Minibinder design against Panagrolaimus lysozyme

The target is lysozyme from Panagrolaimus, and the binder is a 92-residue minibinder.

Target sequence: MKSFCVILVLLAYSTTITCRKYGFDSTQNITVSQFACLANEGYSFFIARIYRSKGIVDDVGLENIARASEAGFHEIHGYFFPCLKSECRQSAAQQIDEAFTALEEEGLEIDKLWLDIQIENGSWGTDKKHNQAFIKELIDEAEHETEKVGIYTQNDSWKNIVGIDWNYANNKYLWYPRFNKTPEELTSVFMPFGGWKKPKLHQFDQNVKSKCDVKINRSWDIDPQEF

Starting binder sequence: MLLTIIAAALAAAEAAIVRVLQRDLDSRRYPNGNDDDDRGNDEPQPITPEGQAKLAKKLARAVELAAEREILRQLFGPEEGDARARELRRQR

Folding the sequences together gives this model.
Amino acid sequence: MKSFCVILVLLAYSTTITCRKYGFDSTQNITVSQFACLANEGYSFFIARIYRSKGIVDDVGLENIARASEAGFHEIHGYFFPCLKSECRQSAAQQIDEAFTALEEEGLEIDKLWLDIQIENGSWGTDKKHNQAFIKELIDEAEHETEKVGIYTQNDSWKNIVGIDWNYANNKYLWYPRFNKTPEELTSVFMPFGGWKKPKLHQFDQNVKSKCDVKINRSWDIDPQEF
Amino acid sequence: MLLTIIAAALAAAEAAIVRVLQRDLDSRRYPNGNDDDDRGNDEPQPITPEGQAKLAKKLARAVELAAEREILRQLFGPEEGDARARELRRQR
Repeated sequence: MKSFCVILVLLAYSTTITCRKYGFDSTQNITVSQFACLANEGYSFFIARIYRSKGIVDDVGLENIARASEAGFHEIHGYFFPCLKSECRQSAAQQIDEAFTALEEEGLEIDKLWLDIQIENGSWGTDKKHNQAFIKELIDEAEHETEKVGIYTQNDSWKNIVGIDWNYANNKYLWYPRFNKTPEELTSVFMPFGGWKKPKLHQFDQNVKSKCDVKINRSWDIDPQEF
Repeated sequence: MLLTIIAAALAAAEAAIVRVLQRDLDSRRYPNGNDDDDRGNDEPQPITPEGQAKLAKKLARAVELAAEREILRQLFGPEEGDARARELRRQR
């Protein structure tokens, strides 16, 4: 099965068959054969890191985009780790420009861009107003390049980096980590923050040794018809 | 005016070449992309024939894109020039 589907009894005039749409991310070098293996295991989208938190393009990630495309993946996203460290000379807009320039130089395209707003990446300082301004600049510049910009974050990261009630990005997609090892509907357990009522992607498992000799993190698309 | 535009475009192309070459060296030093434990190699891994062909294509494209963007910035200013450069990329 290329997709994990739950076929519900068709009701009234609806004929829509709803299937869970699974994807994965990894920063490891992945071969075309390994991507093909992962596609056969039922993963339909891949998220590549395209920019590293030390302020440089992730060339492994760009190669993975090319190899995923060659293996038949039609939905490929980018994952962007910004650098606010003092040794990074690039502004937020320059970092975005570097990432998309590199994609264009290699003839690569992505369907969505996810901005990583996590404490553990070590980029974020304690000045929430500075962090907010930086994130605004990232979003504004990214929207010159793609219509589909989203945020990877969770409650503690958002609270500490920008403030739990800061809602500037509430109309952007949310990619939400909650590692319960299986996909689950989040409507009853999701604690709204940042103006988000629900996530778009749920990252439900991490550091999984796949059957394809690749360590991956697993996600599912909560409402795939809304892309 | 024309000579200034040509000089700026050549400088942008040169900067792009340097940037692409440095990224190629870095990618062969840090082939796994692991930030936490990736110390990298003291010497970059040797370039393969396949890597050399990819690098040549990347250099040619980088020169084209950098020169084009800089010409547009010179003609229309930074903001409008960049918008026009993005539009040309979408048409390809």

Every structure and every binding outcome described here comes from computation, not from the bench.

Trial 1 makes three swaps in the starting binder, which is the first working design: R19Q, R23Q and P31W. R19 and R23 sit on helix 1. R19 forms a salt bridge with the target's E105, while R23 packs against V57 and forms salt bridges with D59, E105 and E106. P31, in the loop that follows, only grazes N29 and V60. The combination is predicted to be strongly damaging, and the working design stays as it is. The variant has no reliable predicted pose, so its new contacts can't be read. A likely factor is that glutamine is neutral and can't replace the salt bridges to the target's acids, though the share due to P31W is unknown.

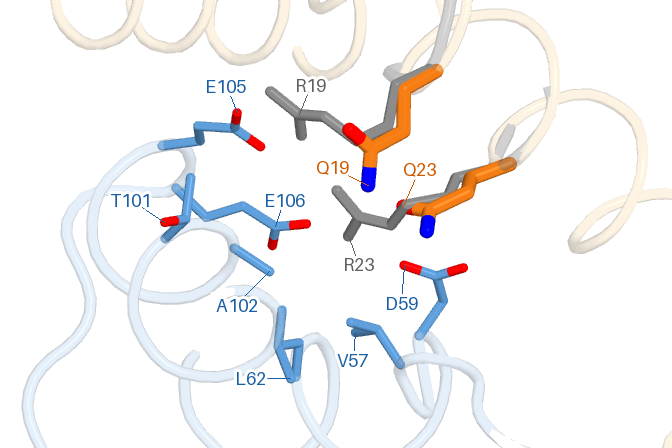
R19Q and R23Q, with the variant laid onto the earlier design's pose: old side chains in gray, new ones in orange, and target residues including V57, D59, E105 and E106 in blue. The close-ups each come from a single predicted structure, whose polar contacts are dashed; the description keeps to bonds found in a majority of the models.

Trial 2 makes one swap, K54R. K54 lies on helix 2 of the binder and forms a salt bridge with the target's E63. Computed binding goes down, so the swap is not kept. No dependable pose comes with the variant. Arginine and lysine are both positively charged, so charge alone doesn't explain the drop; arginine's bulkier head group may fit less well here.

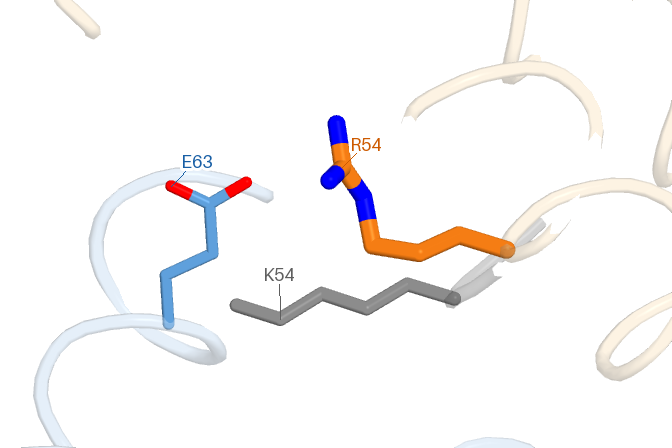
K54R on the binder, with the target's E63.

Trial 3 combines R23Y, A62G and R89H. R23 has the contacts described in trial 1. A62, on helix 2, packs against E105. R89, on helix 3, packs against E104 and forms a salt bridge with E145. Together the swaps are predicted to be heavily damaging, and the working design is unchanged. The new side chains can't be placed with confidence. Tyrosine has no charge to offer D59, E105 and E106, which probably hurts, but the trial can't divide the blame among the three positions.

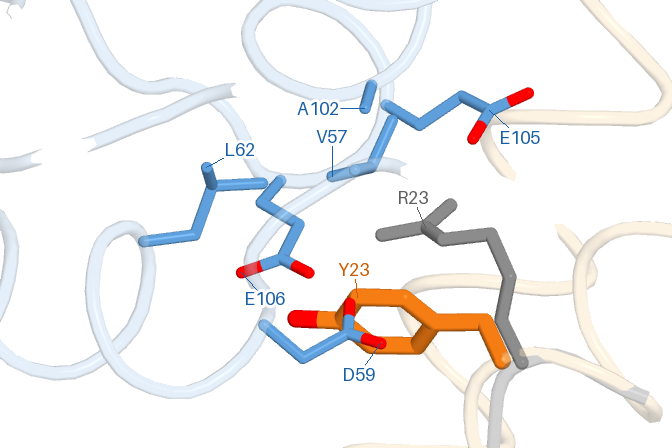
R23Y laid onto the earlier design's pose, with target residues including V57, D59, E105 and E106.

Trial 4 pairs R23K with R92H. At position 23, lysine keeps the positive charge that faces D59, E105 and E106. R92, near the binder's C-terminus, makes only slight contact with E104. Computed binding falls a long way, and neither swap is carried forward. Without a trustworthy pose, the contacts don't explain the result. Either a positive charge at 23 is not enough by itself, or R92H does the harm; the pair leaves both possibilities open.

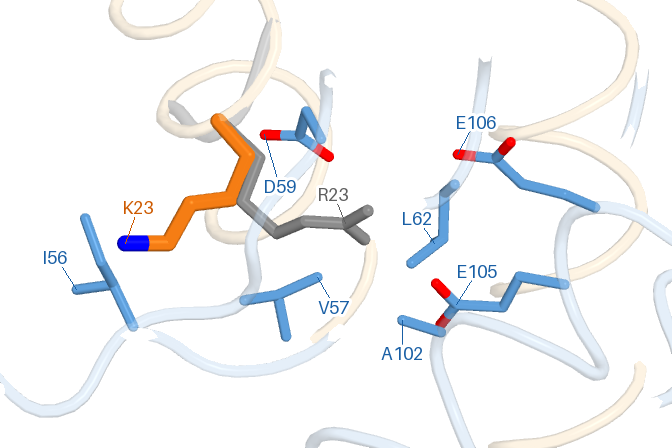
R23K laid onto the earlier design's pose, with target residues including V57, D59, E105 and E106.

Trial 5 brings together R23E, K54R and Q74E. The first reverses the charge at position 23, the second repeats the swap at the residue that pairs with E63, and the third changes a helix 2 residue with no steady contact to the target. The set is predicted to be severely damaging, and the working design stands. Again the pose is too uncertain to read. A glutamate at 23 would place negative charge near D59, E105 and E106, so repulsion is a reasonable inference. K54R may contribute too, since it lowers computed binding when made alone in this same design.

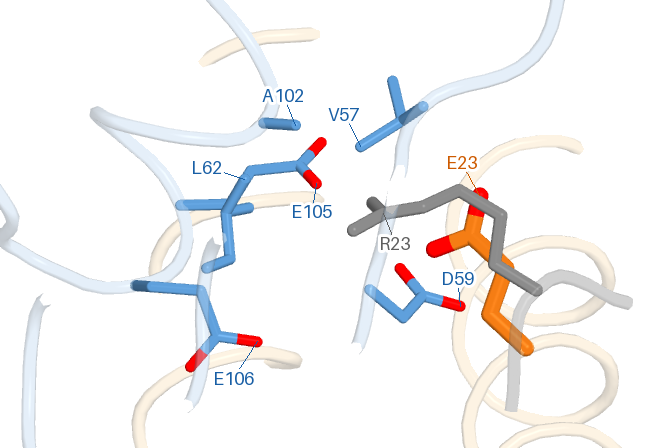
R23E on the binder, with target residues including V57, D59, E105 and E106.

Trial 6 tests R19L, R86K and R90S. R19 forms the salt bridge with E105. On helix 3, R86 packs against the target's H144, and R90 makes a passing contact with the same histidine. Computed binding drops sharply, and the design is not adopted. No clear pose emerges for the new residues. Leucine can't form the salt bridge that R19 makes, which may be part of the cause, but the two helix 3 swaps can't be ruled out.

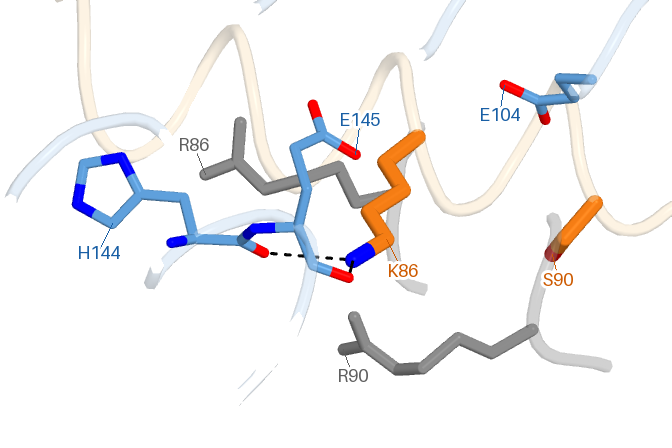
R86K and R90S on helix 3 of the binder, with the target's E104, H144 and E145.

Trial 7 joins V20N to R86Q. V20, on helix 1, has a marginal contact with E105, and R86 packs against H144. This pair is predicted to be damaging, though less drastically than the set in trial 6, and the working design remains in place. The predicted pose is not firm enough to show what N20 or Q86 does. Loss of positive charge at 86, close to the acidic E141 and E145, is one possible reason; V20N is another suspect.

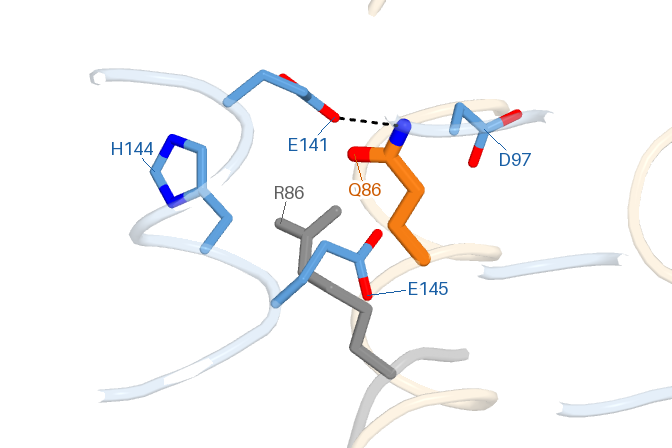
R86Q on the binder, with the target's D97, E141, H144 and E145.

Trial 8 consists of R19V, N32V and D35E. R19 pairs with E105. N32, in the loop between helices 1 and 2, lightly touches T27, Q28 and V60. D35, in the same loop, forms salt bridges with R49 and R52, two basic residues of the target. Computed binding goes down by a large margin, and none of the swaps is kept. The variant's contacts can't be determined. D35E preserves the negative charge, so the more obvious loss is the salt bridge at 19, but the trial doesn't isolate it.

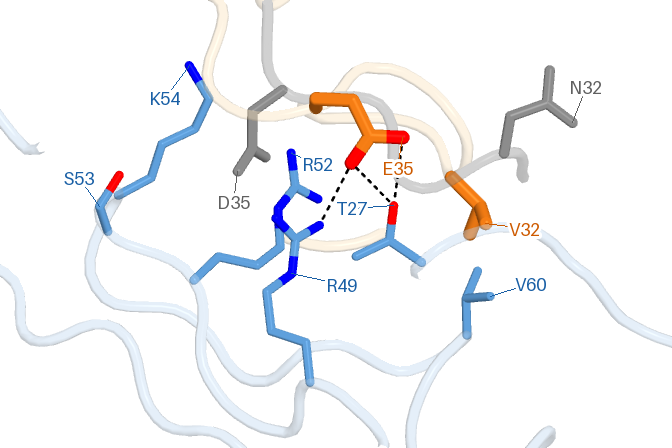
N32V and D35E in the binder's loop, with target residues including T27, R49, R52 and V60.

Trial 9 applies R19V, R23W and R90Q. The two helix 1 arginines supply the salt bridges to D59, E105 and E106, and R90 brushes against H144. The result is predicted to be badly damaging, and the working design doesn't change. There is no settled pose to inspect. Valine and tryptophan both remove positive charge opposite the target's acids, which is the simplest explanation for at least part of the loss.

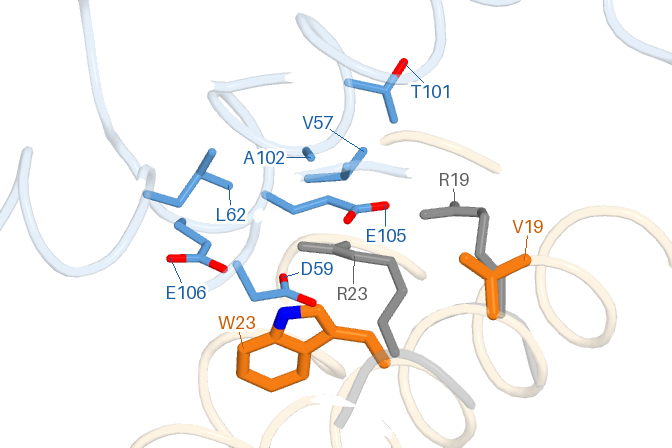
R19V and R23W laid onto the earlier design's pose, with target residues including V57, D59, E105 and E106.

Trial 10 makes R23Y by itself. The arginine it replaces packs against V57 and forms salt bridges with D59, E105 and E106. Even alone, the swap is predicted to be highly damaging, and the arginine stays. The variant's pose is unreliable, but this trial isolates the position: in this design, tyrosine is a poor replacement for R23. The likely reason is that an aromatic ring can't stand in for a positive charge among several acids.

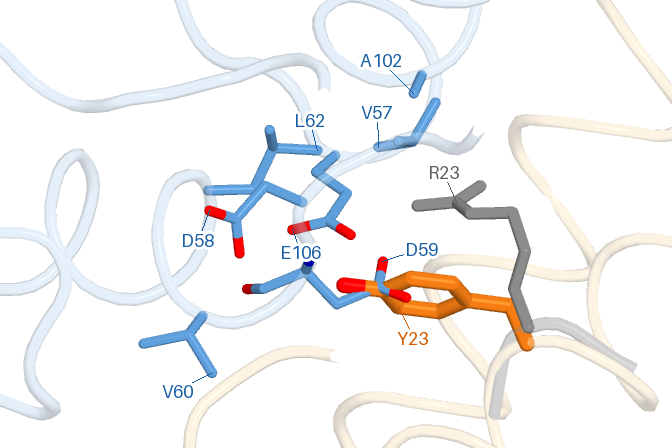
R23Y laid onto the earlier design's pose, with target residues including V57, D59 and E106.

Trial 11 combines R19Y with Y30F. R19 forms its salt bridge with E105, and Y30, in the loop after helix 1, makes only a slight contact with V60. This time computed binding goes up by a large margin, and the design with Y19 and F30 becomes the working design. Y19 packs against I56, V57 and E98, and its side chain hydrogen-bonds to E98 and to the backbone of V57. F30 packs against R52. Elsewhere, R23 gains packing on I56 and D59 but loses its salt bridge with E106, and the binder's D26 gains one with R52. Tyrosine plausibly suits position 19 because it offers both an aromatic surface and a polar hydroxyl. The credit still belongs to the pair, since neither swap is tested alone.

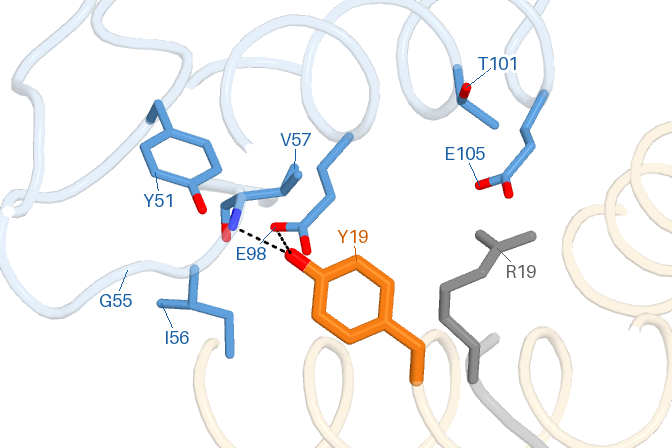
R19Y on the binder, with target residues including I56, V57, E98 and E105.

Trial 12 starts from that design and makes F30Y, K54R and R61K. F30 packs against R52. K54 now has no steady contact with the target. R61, on helix 2, forms a salt bridge with E104 and packs against E105. The combination is predicted to be advantageous, so all three swaps are carried forward, with position 30 back to its original tyrosine. Y30 still packs against R52. R54 packs against E63 and forms a salt bridge with E106, while K61 keeps only the packing on E105. K58 loses its salt bridge with E106. The new contacts of R54 may help, although K54R is unfavorable in the starting design, so its effect appears to depend on context.

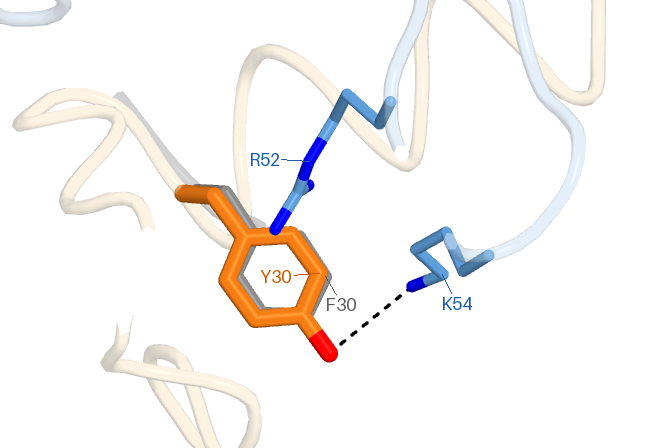
F30Y on the binder, with the target's R52 and K54.

Trial 13 introduces S27A, R86K and R89N. S27, on helix 1, lightly contacts D59 and V60. R86 packs against H144 and E145, and R89 packs against E104 and forms a salt bridge with E145. Computed binding falls steeply, and the working design is retained. The new contacts can't be assigned. Asparagine at 89 is neutral and can't maintain the salt bridge with E145, a plausible contributor, but the other two swaps may matter as well.

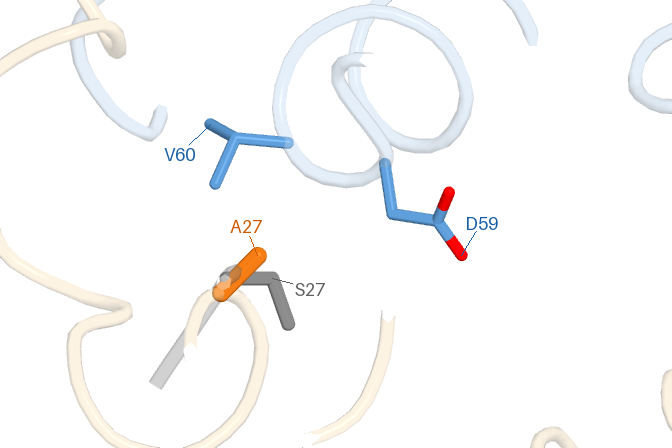
S27A laid onto the earlier design's pose, with the target's D59 and V60.

Trial 14 is a single swap, L65V. L65, on helix 2, packs against E104 and E105. Shortening it is predicted to be severely damaging, and leucine is kept. V65 packs only against E105. Around it, R54 loses its contacts with E63 and E106, A62 no longer packs against E105, and K58 gains a salt bridge with E63. The smaller side chain probably fills the space less well, and the losses at neighboring residues suggest that L65 helps to hold this part of helix 2 in place.

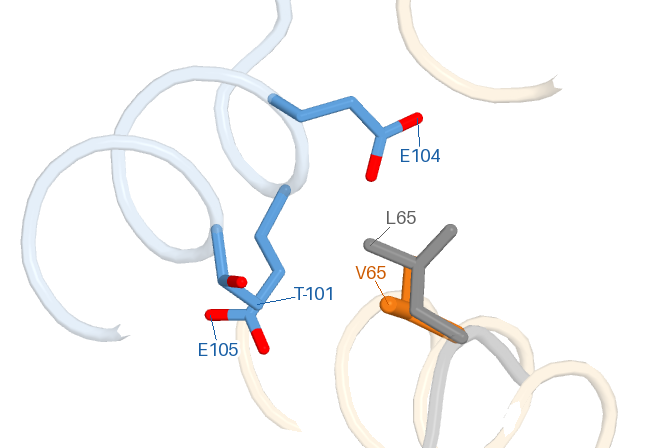
L65V on the binder, with the target's T101, E104 and E105.

Trial 15 makes D35M, L65V and R89Y together. D35 forms a salt bridge with R49, L65 packs against E104 and E105, and R89 packs against E104 and pairs with E145. The set is predicted to be very damaging, and nothing is carried forward. The pose is too doubtful to reveal new contacts. L65V is already harmful alone in this design, so it probably accounts for some of the loss; what D35M and R89Y add is not resolved.

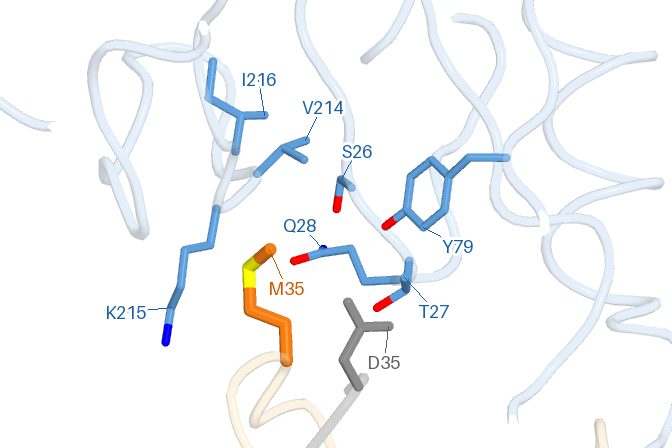
D35M laid onto the earlier design's pose, with target residues including T27, Q28 and Y79.

Trial 16 pairs P31S with R90Y. P31 has a backbone-to-backbone hydrogen bond with the target's N29, and the side chain of R90 hydrogen-bonds to the backbone of H144. Computed binding goes down greatly, and the working design holds. S31 hydrogen-bonds to R49 instead, Y90 has no steady contact, and the binder as a whole adopts a different pose. One possible reason is that serine lacks proline's rigid ring and so leaves the loop freer to move, but R90Y could also be responsible.

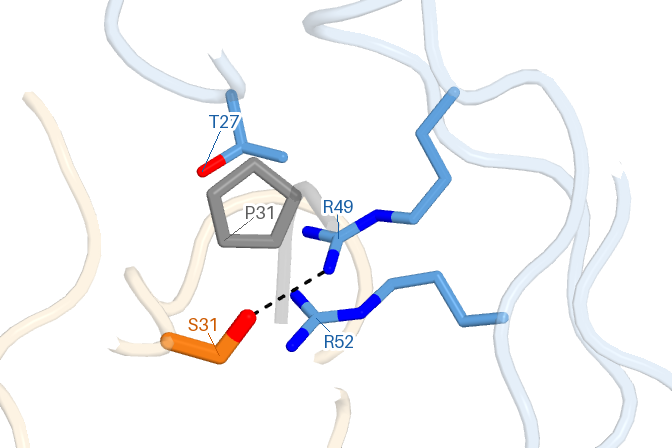
P31S, with the old binder laid onto the new pose, and the target's T27, R49 and R52.

Trial 17 makes R69K on helix 2, where R69 forms a salt bridge with the target's D97. The swap is predicted to be advantageous, and it enters the working design. K69 forms the same salt bridge with D97, so the listed contacts don't explain the gain. They show only that lysine can preserve the charge pairing.

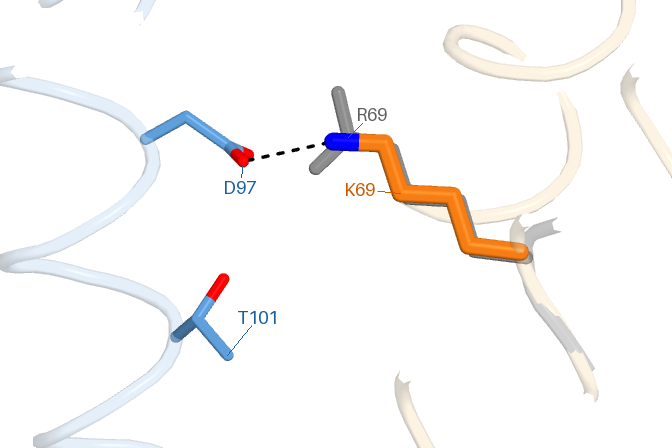
R69K on the binder, with the target's D97 and T101.

The design from trial 17 is the best of the series, and its computed binding is far stronger than that of the starting binder. It differs from the start by R19Y, K54R, R61K and R69K.

Final binder sequence: MLLTIIAAALAAAEAAIVYVLQRDLDSRRYPNGNDDDDRGNDEPQPITPEGQARLAKKLAKAVELAAEKEILRQLFGPEEGDARARELRRQR

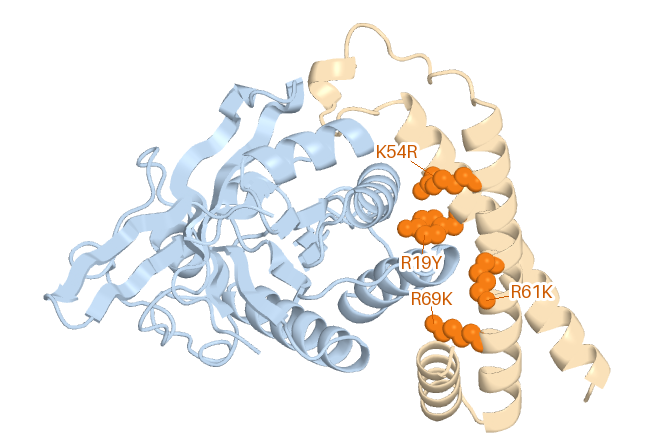
The whole final complex, with the target in pale blue, the binder in pale orange, and the side chains that differ from the start shown as orange spheres.

What this target wants, according to the predictions, is a mostly basic binder face with a few well-placed exceptions. The target's site is rich in acids: D59, E63, D97, E98, E104, E105, E106, E141 and E145. On the binder, R23 on helix 1, R54, K58 and K69 on helix 2, and R86, R89 and R92 toward the C-terminus all form salt bridges with this surface in the final model.

Position 23 favors arginine. Tyrosine is strongly unfavorable there even alone, and every other replacement tried comes with a large predicted loss, though always alongside other swaps. Position 19 favors tyrosine, which reaches I56, V57 and E98; its gain arrives together with Y30F, but Y19 remains in the best design after position 30 returns to tyrosine. Position 65 favors leucine over the shorter valine. At 69, lysine is preferred to arginine.

Position 54 depends on its surroundings: arginine is unfavorable in the starting binder but part of a favorable set once Y19 is present. At 86 and 89, the predictions favor keeping arginine, with less certainty because no swap there is tested alone.

The loop between helices 1 and 2 meets a different surface, where the target's R49 and R52 are basic. An acidic residue at 35 suits them, and P31 is best left alone, although both lessons come from combined swaps. The main things to avoid are neutral or acidic residues at 23, a smaller side chain at 65, and the assumption that a swap will behave the same way in every version of the binder.